The target is the bacterial excinuclease ABC subunit C, or a domain of it: MFYVYILLCSDGHLYAGFTEDLRSRLAKHEQGEIRSTKTRLPVKLVFFEGYINKYDALRREKYFKTSKGKTSLRTMLIETLG

The starting binder is a nanobody, numbered sequentially along its chain: QVQLVESGGGSVQAGGSLRLSCAASGRTSSLGLMAWFRQAPGKERENVAVINRRGDFSYYAESVKGRFTISRDNAKNTVYLQMNSLKPEDTAVYYCAATDPRRGDDGWYLSYAYWGQGTQVTVSS

Predicted structure:
Amino acid sequence: MFYVYILLCSDGHLYAGFTEDLRSRLAKHEQGEIRSTKTRLPVKLVFFEGYINKYDALRREKYFKTSKGKTSLRTMLIETLG
Amino acid sequence: QVQLVESGGGSVQAGGSLRLSCAASGRTSSLGLMAWFRQAPGKERENVAVINRRGDFSYYAESVKGRFTISRDNAKNTVYLQMNSLKPEDTAVYYCAATDPRRGDDGWYLSYAYWGQGTQVTVSS
């Protein structure tokens, strides 16, 4: 199973990532072991999707990094982030 | 359009407790996430706790987990930070902050648009 996940960071921005092991990857983020988020702690998982095919997951991660993808996430998470 | 005012700071001995309040006024129906930040002298400001409007999503910095609790009373437009088992390293100015979902620059992120003036917390040995 391949995961695309979204973290809410300390600066109020969303971080999109990809992993095959969500629990392990989240633990590394929280422990400050991931360069892209270590200066933006604390972080919190707010959303994830699971895919059987790796490339479907990677395409989805890329989408969430675009302006259109970011707008979609804000609508999807309106109660969590609102 | 929104004003945030912190209160409840003060001096306490290690092991003690304090409850901070953040009263919001103005167009408060537009506020989203609310948070507490703190800044000790000579250090960068850090996020210690976050809560959403409904109060059903919250999270904490590792350094305060299990000791601090953020809560929200929407009828009073007030956010609280209950601080228990205080340590000297919790000494800082504590700031309340809020996002405004309507002011996102590209619709992707929420920035903390409103900030209070801060309230001092001092924890002595």
């Amino acid at each position: 199973m391949f995961y695309v996940y979204i973290l809410l960071c300390s600066d109020g921005h969303l971080y999109a990532g990809f992993t095959e092991d969500l629990r392990s990857r989240l633990a590394k983020h929280e422990q400050g072991e991931i360069r892209s988020t270590k200066t933006r702690l604390p972080v919190k998982l707010v959303f994830f999707e699971g895919y059987i095919n790796k490339y479907d997951a990677l395409r989805r991660e890329k989408y969430f990094k675009t302006s259109k993808g970011k707008t979609s996430l804000r609508t999807m998470l309106i109660e969590t982030l609102g | 359009q929104v004003q945030l005012v912190e209160s409840g700071g003060g001096s306490v001995q290690a092991g003690g407790s304090l409850r901070l309040s953040c009263a919001a006024s103005g167009r408060t129906s537009s506020l989203g996430l609310m948070a507490w930040f703190r800044q000790a002298p000579g250090k960068e400001r850090e996020n210690v706790a976050v809560i959403n409007r409904r109060g059903d999503f919250s999270y904490y910095a590792e350094s305060v987990k299990g000791r601090f609790t953020i809560s929200r009373d929407n009828a009073k437009n007030t956010v609280y930070l209950q601080m228990n088992s205080l340590k000297p390293e919790d000494t800082a100015v504590y700031y309340c902050a809020a996002t405004d979902p309507r002011r996102g620059d590209d619709g992707w992120y929420l920035s903390y648009a409103y900030w209070g003036q801060g309230t001092q917390v001092t924890v002595s040995s």

All structures and binding outcomes described here are computational predictions, not measurements.

## Round 1: Y112Q

The CDR3 mutation Y112Q is predicted to be severely damaging. The tyrosine rests against D11 in a target loop, whereas the glutamine variant cannot be placed reliably on the target. A flexible amide probably makes a poor substitute for the broad face of the ring, and the starting design remains the current lead.

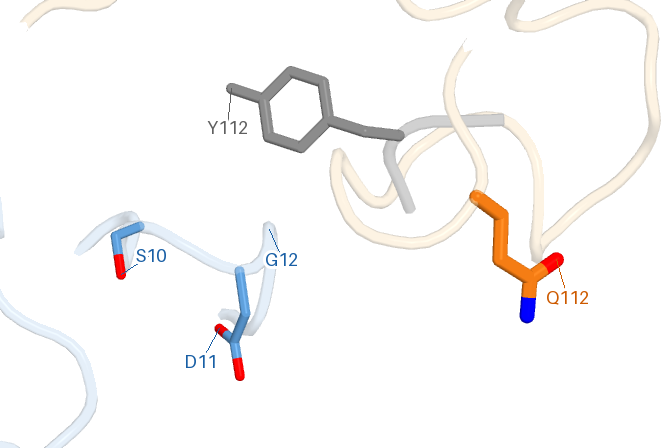
Y112Q beside target S10, D11 and G12, with the old side chain in gray, the new one in orange and the target's residues in blue. Only one of the repeated predictions is pictured each time, with dashes for its possible hydrogen bonds; the text follows the consensus of the predictions, so the two can differ.

## Round 2: N52L, Y59L and Y109N

Combining N52L and Y59L in CDR2 with Y109N in CDR3 is also predicted to do serious damage. In the current lead, N52 hydrogen-bonds to the target backbone at E79 and T80, Y59 covers target L8, P42, V43 and K44, and Y109 lies against target H13. The variant gives up a polar side chain and two rings and has no dependable binding mode, although no single mutation can be blamed.

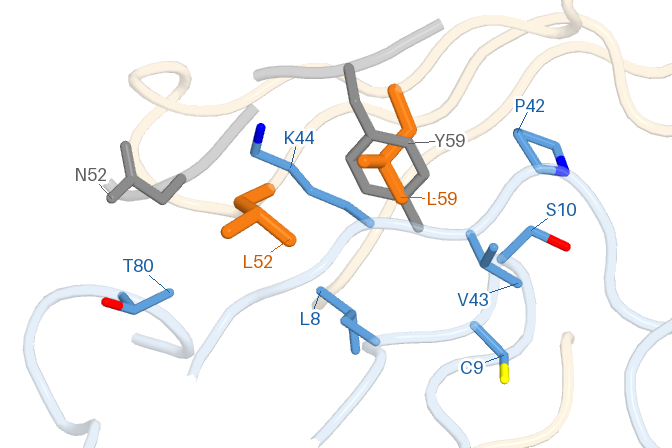
Y59L and N52L near target L8, P42, V43, K44 and T80.

## Round 3: F57N

F57N, in CDR2, is predicted to be highly damaging. The phenylalanine occupies a patch formed by target L8, K44, V46 and T80, and with asparagine the complex becomes uncertain. That patch offers largely hydrocarbon surface, which probably cannot repay an amide for the water it must shed.

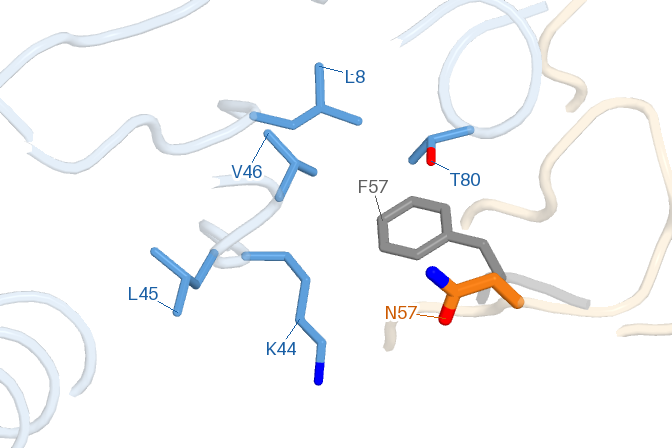
F57N, superimposed on the earlier pose, with target L8, K44, V46 and T80.

## Round 4: L33A, R54K and W108F

Heavy damage is predicted for L33A, R54K and W108F together. Originally, L33 in CDR1 touches target L8 and L81, R54 in CDR2 forms a salt bridge with target E79, and W108 in CDR3 meets target L14 and K70. Each replacement keeps the general chemistry but is smaller, and no convincing complex emerges. Lost surface is a plausible cause, but the individual effects cannot be separated.

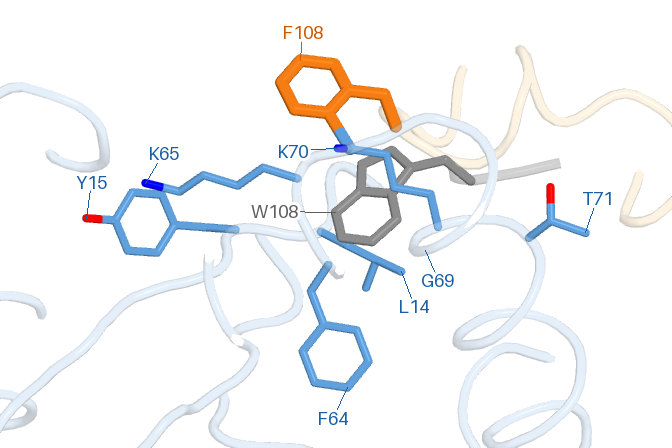
W108F among target L14, Y15, F64, K70 and T71.

## Round 5: G32S, P101L and S111E

The combination of G32S in CDR1 with P101L and S111E in CDR3 is predicted to be advantageous, and becomes the current lead. S32 settles against target G82, which the glycine only grazed. L101 lies against target R74, replacing a backbone hydrogen bond to that residue, while E111, like the serine, scarcely reaches target D11. The binder's W108 also gains contact with R74 and a hydrogen bond to the backbone of target K70. CDR3 may therefore sit better against this helical surface, though the credit belongs to the set.

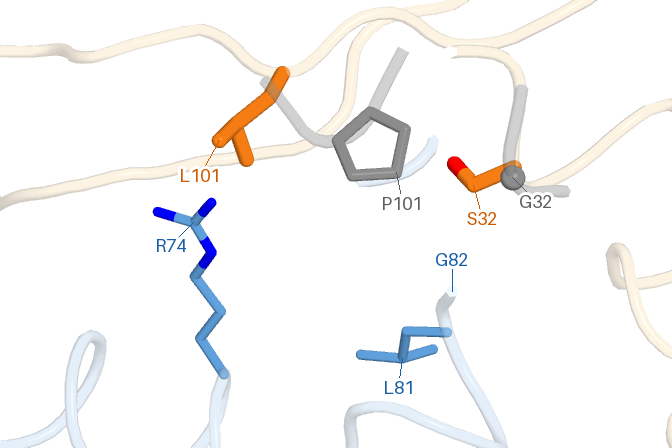
G32S and P101L with target R74, L81 and G82.

## Round 6: L110Y

In CDR3, L110Y is predicted to be strongly damaging. The leucine sits against target G12, whereas the tyrosine contacts target R74 and L81. Meanwhile, the binder's W108 loses both its packing and its hydrogen bond with K70, and R53 loses a backbone hydrogen bond to G82. The larger ring seems to gain its contacts at the expense of others, so leucine stays.

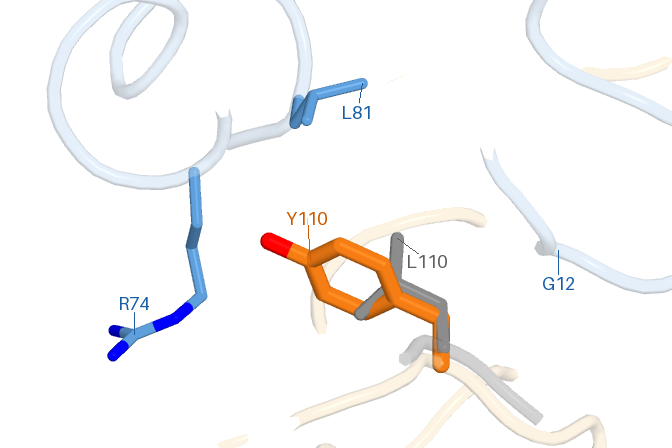
L110Y with target G12, R74 and L81.

## Round 7: F57L

F57L is predicted to be advantageous and is carried into the current lead. Of the phenylalanine's partners on the target, L8, K44, V46 and T80, leucine keeps only K44. The binder's W108 gains target L81 as L33 loses it, the hydrogen bonds from N52 to target E79 and R53 to target G82 disappear, and framework E62 approaches the like-charged target E30. These contacts do not explain the gain. Given the asparagine result, the position may need nonpolar character without needing a ring.

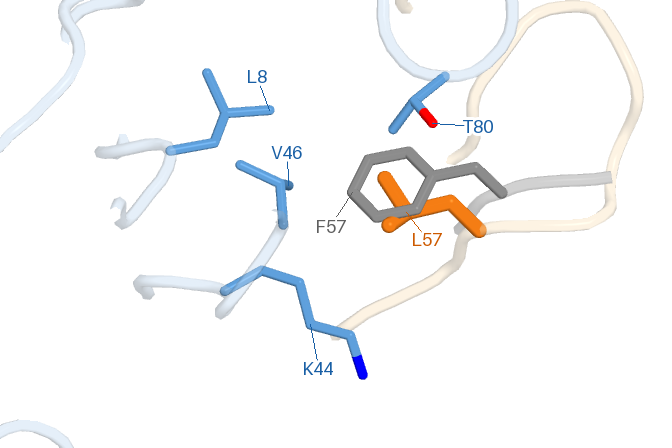
F57L with target L8, K44, V46 and T80.

## Round 8: L31I, S32G and D105G

Together, L31I and S32G in CDR1 and D105G in CDR3 are predicted to be damaging. Positions 31 and 105 have no persistent target contact before or after, and G32 only brushes target G82. The binder's L33 and R53 recover their earlier contacts, but L101 moves from target R74 to G82 and D106 loses its hydrogen bond to the K70 backbone. The added glycines may loosen the loops, and the set is discarded.

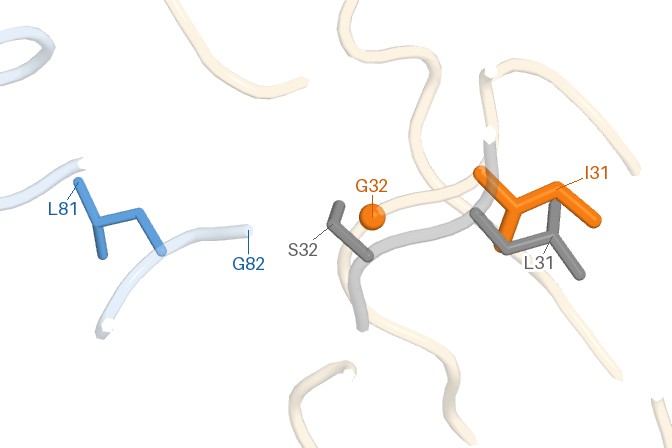
S32G and L31I near target L81 and G82.

## Round 9: D106G

A large, damaging effect is predicted for D106G in CDR3. The aspartate forms a salt bridge with target K70 and backbone hydrogen bonds with S67 and K70, while glycine makes no lasting contact. The binder's S32–G82 and L101–R74 packing is lost, as is W108's hydrogen bond to K70. New bonds from Y59 and Y112 to the target backbone at C9 and S10 do not compensate, suggesting that the carboxylate anchors the loop to the helix.

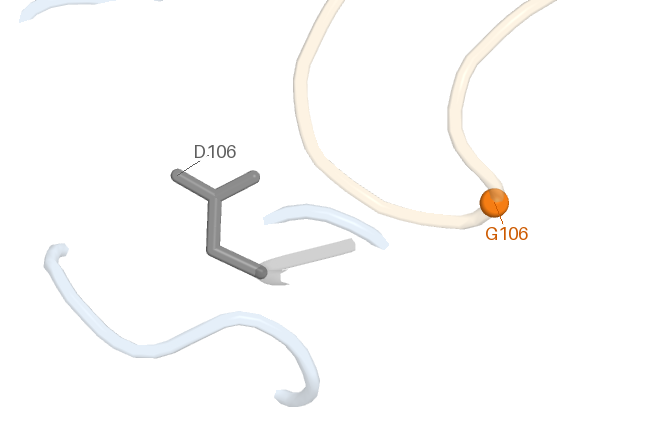
D106G, with the old binder overlaid on the new pose and no target residue close enough to draw.

## Round 10: R53L

R53L, in CDR2, is predicted to be very damaging. The arginine makes only glancing contact with target G82, yet the leucine variant finds no reliable pose. So slight a contact does not account for the result, and the arginine is retained.

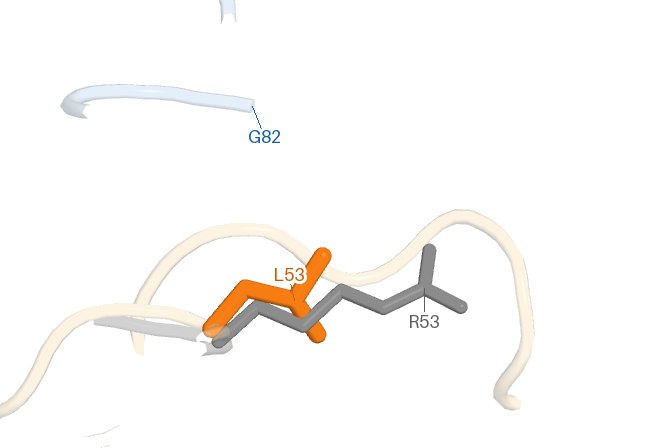
R53L, superimposed on the earlier pose, beside target G82.

## Round 11: Y109I

Y109I is predicted to damage binding substantially. Isoleucine still touches target H13, but the binder's S32–G82 and L101–R74 contacts disappear, along with D106's hydrogen bond to the K70 backbone. Y59 and Y112 again bond to the target backbone at C9 and S10. A flat ring against the histidine may position CDR3 in a way that a branched side chain cannot.

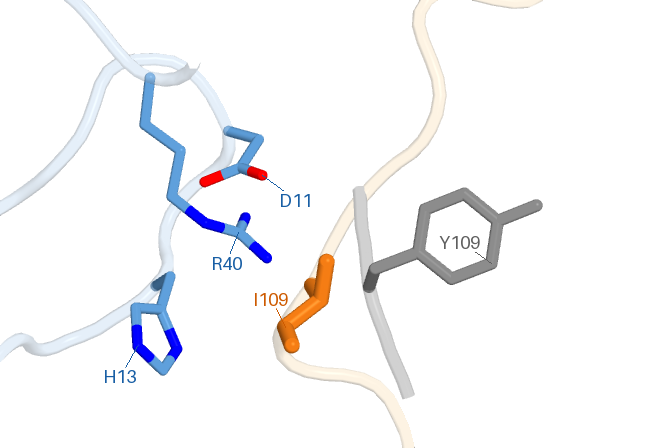
Y109I with target D11, H13 and R40, the old binder overlaid on the new pose.

## Round 12: D105Y

For D105Y, the prediction is again severely damaging. Neither side chain engages the target consistently, but the neighbouring D106 loses its salt bridge and backbone hydrogen bond with target K70, and L101 leaves target R74. The effect appears indirect, perhaps through the shape or charge of CDR3.

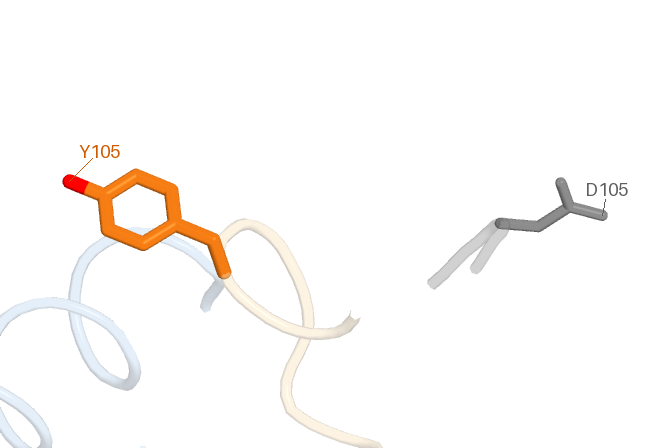
D105Y, with the old binder overlaid on the new pose and no target residue within drawing range.

## Round 13: N52R

N52R is predicted to be deeply damaging. The asparagine hydrogen-bonds to the backbone of target T80, and with arginine no credible complex forms. Arginine can also donate hydrogen bonds, but is probably too long for a site suited to a short amide.

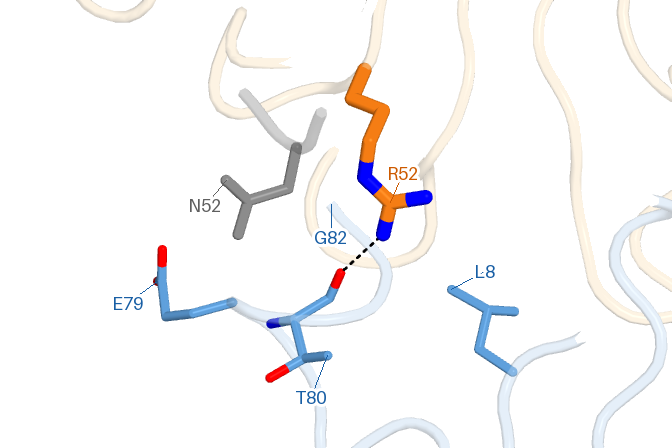
N52R with target L8, E79, T80 and G82.

## Round 14: Y59D

Major damage is predicted from Y59D. Tyrosine spans target L8, P42, V43 and K44, whereas the aspartate variant has no well-defined pose. Despite the nearby lysine, a short, charged group probably cannot replace a ring on this mostly nonpolar surface.

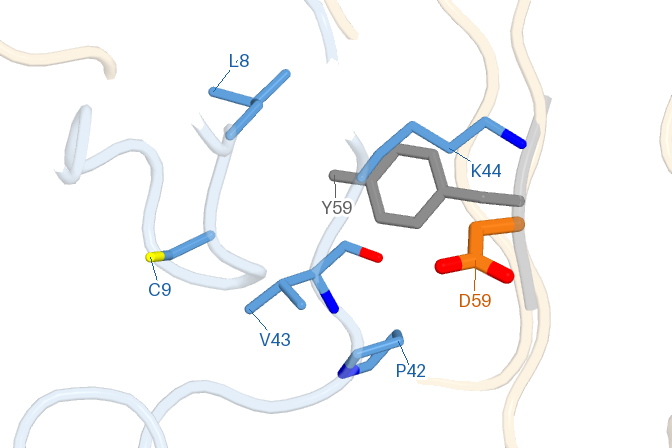
Y59D with target L8, C9, P42, V43 and K44.

## Round 15: L101S

L101S is predicted to be strongly damaging. Serine loses the leucine's contact with target R74, and the binder's D106 and W108 lose their polar interactions with target K70. The bonds from Y59 and Y112 to target C9 and S10 return, again without rescuing the design. Leucine probably steadies CDR3 by lying along the arginine's hydrocarbon stem.

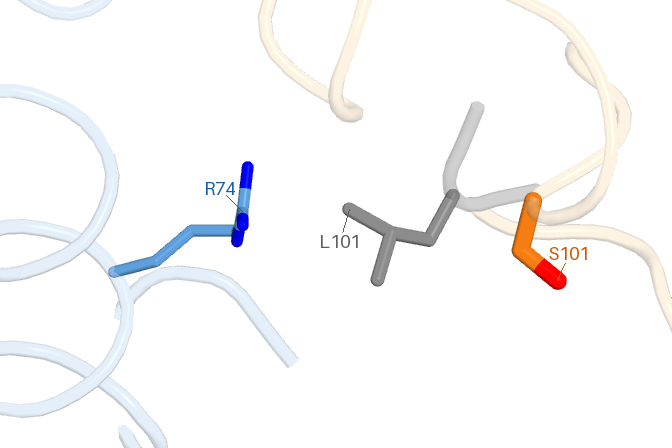
L101S beside target R74.

## Round 16: L57S

With L57S, the predicted effect is highly damaging. Contact with target K44 vanishes and the binder shifts, pulling framework N47 away from target S10 and P42 and breaking N52's bond to target T80. Like asparagine, serine appears too small and polar to hold this site.

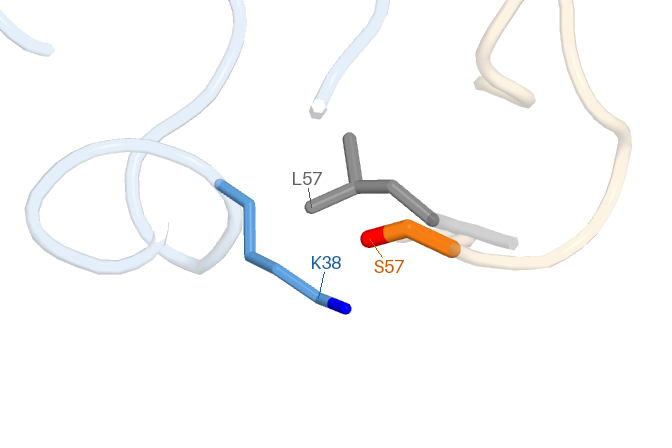
L57S near target K38, with the old binder overlaid on the new pose.

## Round 17: S32D, L33V and L110Y

S32D, L33V and L110Y are jointly predicted to be very damaging. In the current lead, S32 contacts target G82, L33 contacts target L8, and L110 shares a backbone hydrogen bond with target G12. The variant cannot be positioned with any certainty. L110Y was already damaging alone, so little can be concluded about the two CDR1 mutations.

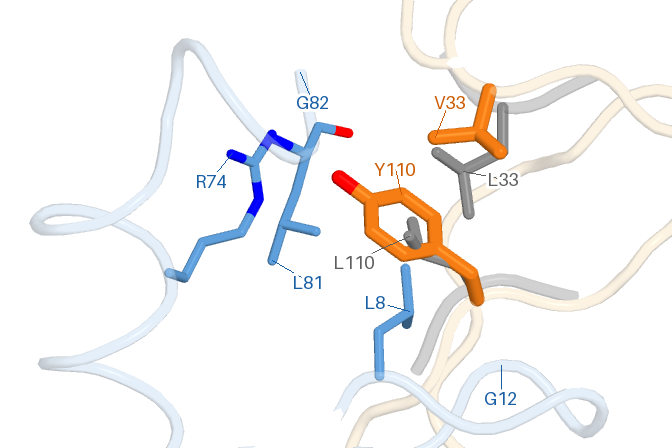
L110Y and L33V, superimposed on the earlier pose, with target L8, G12, R74, L81 and G82.

## What the target wants from a binder

The best design comes from round 7 and carries G32S, F57L, P101L and S111E. It has a confidently modelled interface and is predicted to bind far better than the starting nanobody.

Its sequence is: QVQLVESGGGSVQAGGSLRLSCAASGRTSSLSLMAWFRQAPGKERENVAVINRRGDLSYYAESVKGRFTISRDNAKNTVYLQMNSLKPEDTAVYYCAATDLRRGDDGWYLEYAYWGQGTQVTVSS

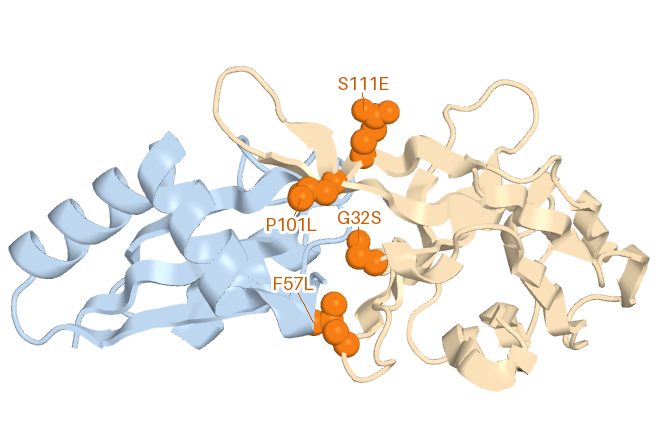
The final complex, with the target in pale blue, the binder in pale orange and the side chains that differ from the start as orange spheres.

The predictions favor a CDR3 held against the target's helical surface at S67, K70 and R74, with an acidic D106, a nonpolar L101 and a broad W108 that also reaches target L14 and L81. Nearby, they favor an aromatic Y109 against target H13 and leucine rather than tyrosine at position 110, beside target G12. In CDR2, they favor leucine at 57 against target K44, tyrosine at 59 across target L8 and P42 to K44, and a short hydrogen-bonding residue at 52. The binder's S32 and L33, framework N47, and the salt bridges from R54 to target E79 and framework K65 to target E30 complete the interface, although none is tested alone.

The changes to avoid are small polar residues at binder positions 57, 59 and 101, added bulk at 52 and 110, and removal of the aspartate at 106. R53, D105 and Y112 are also best kept, since the single replacement tried for each is predicted to be strongly damaging even though they make little lasting contact in the final complex.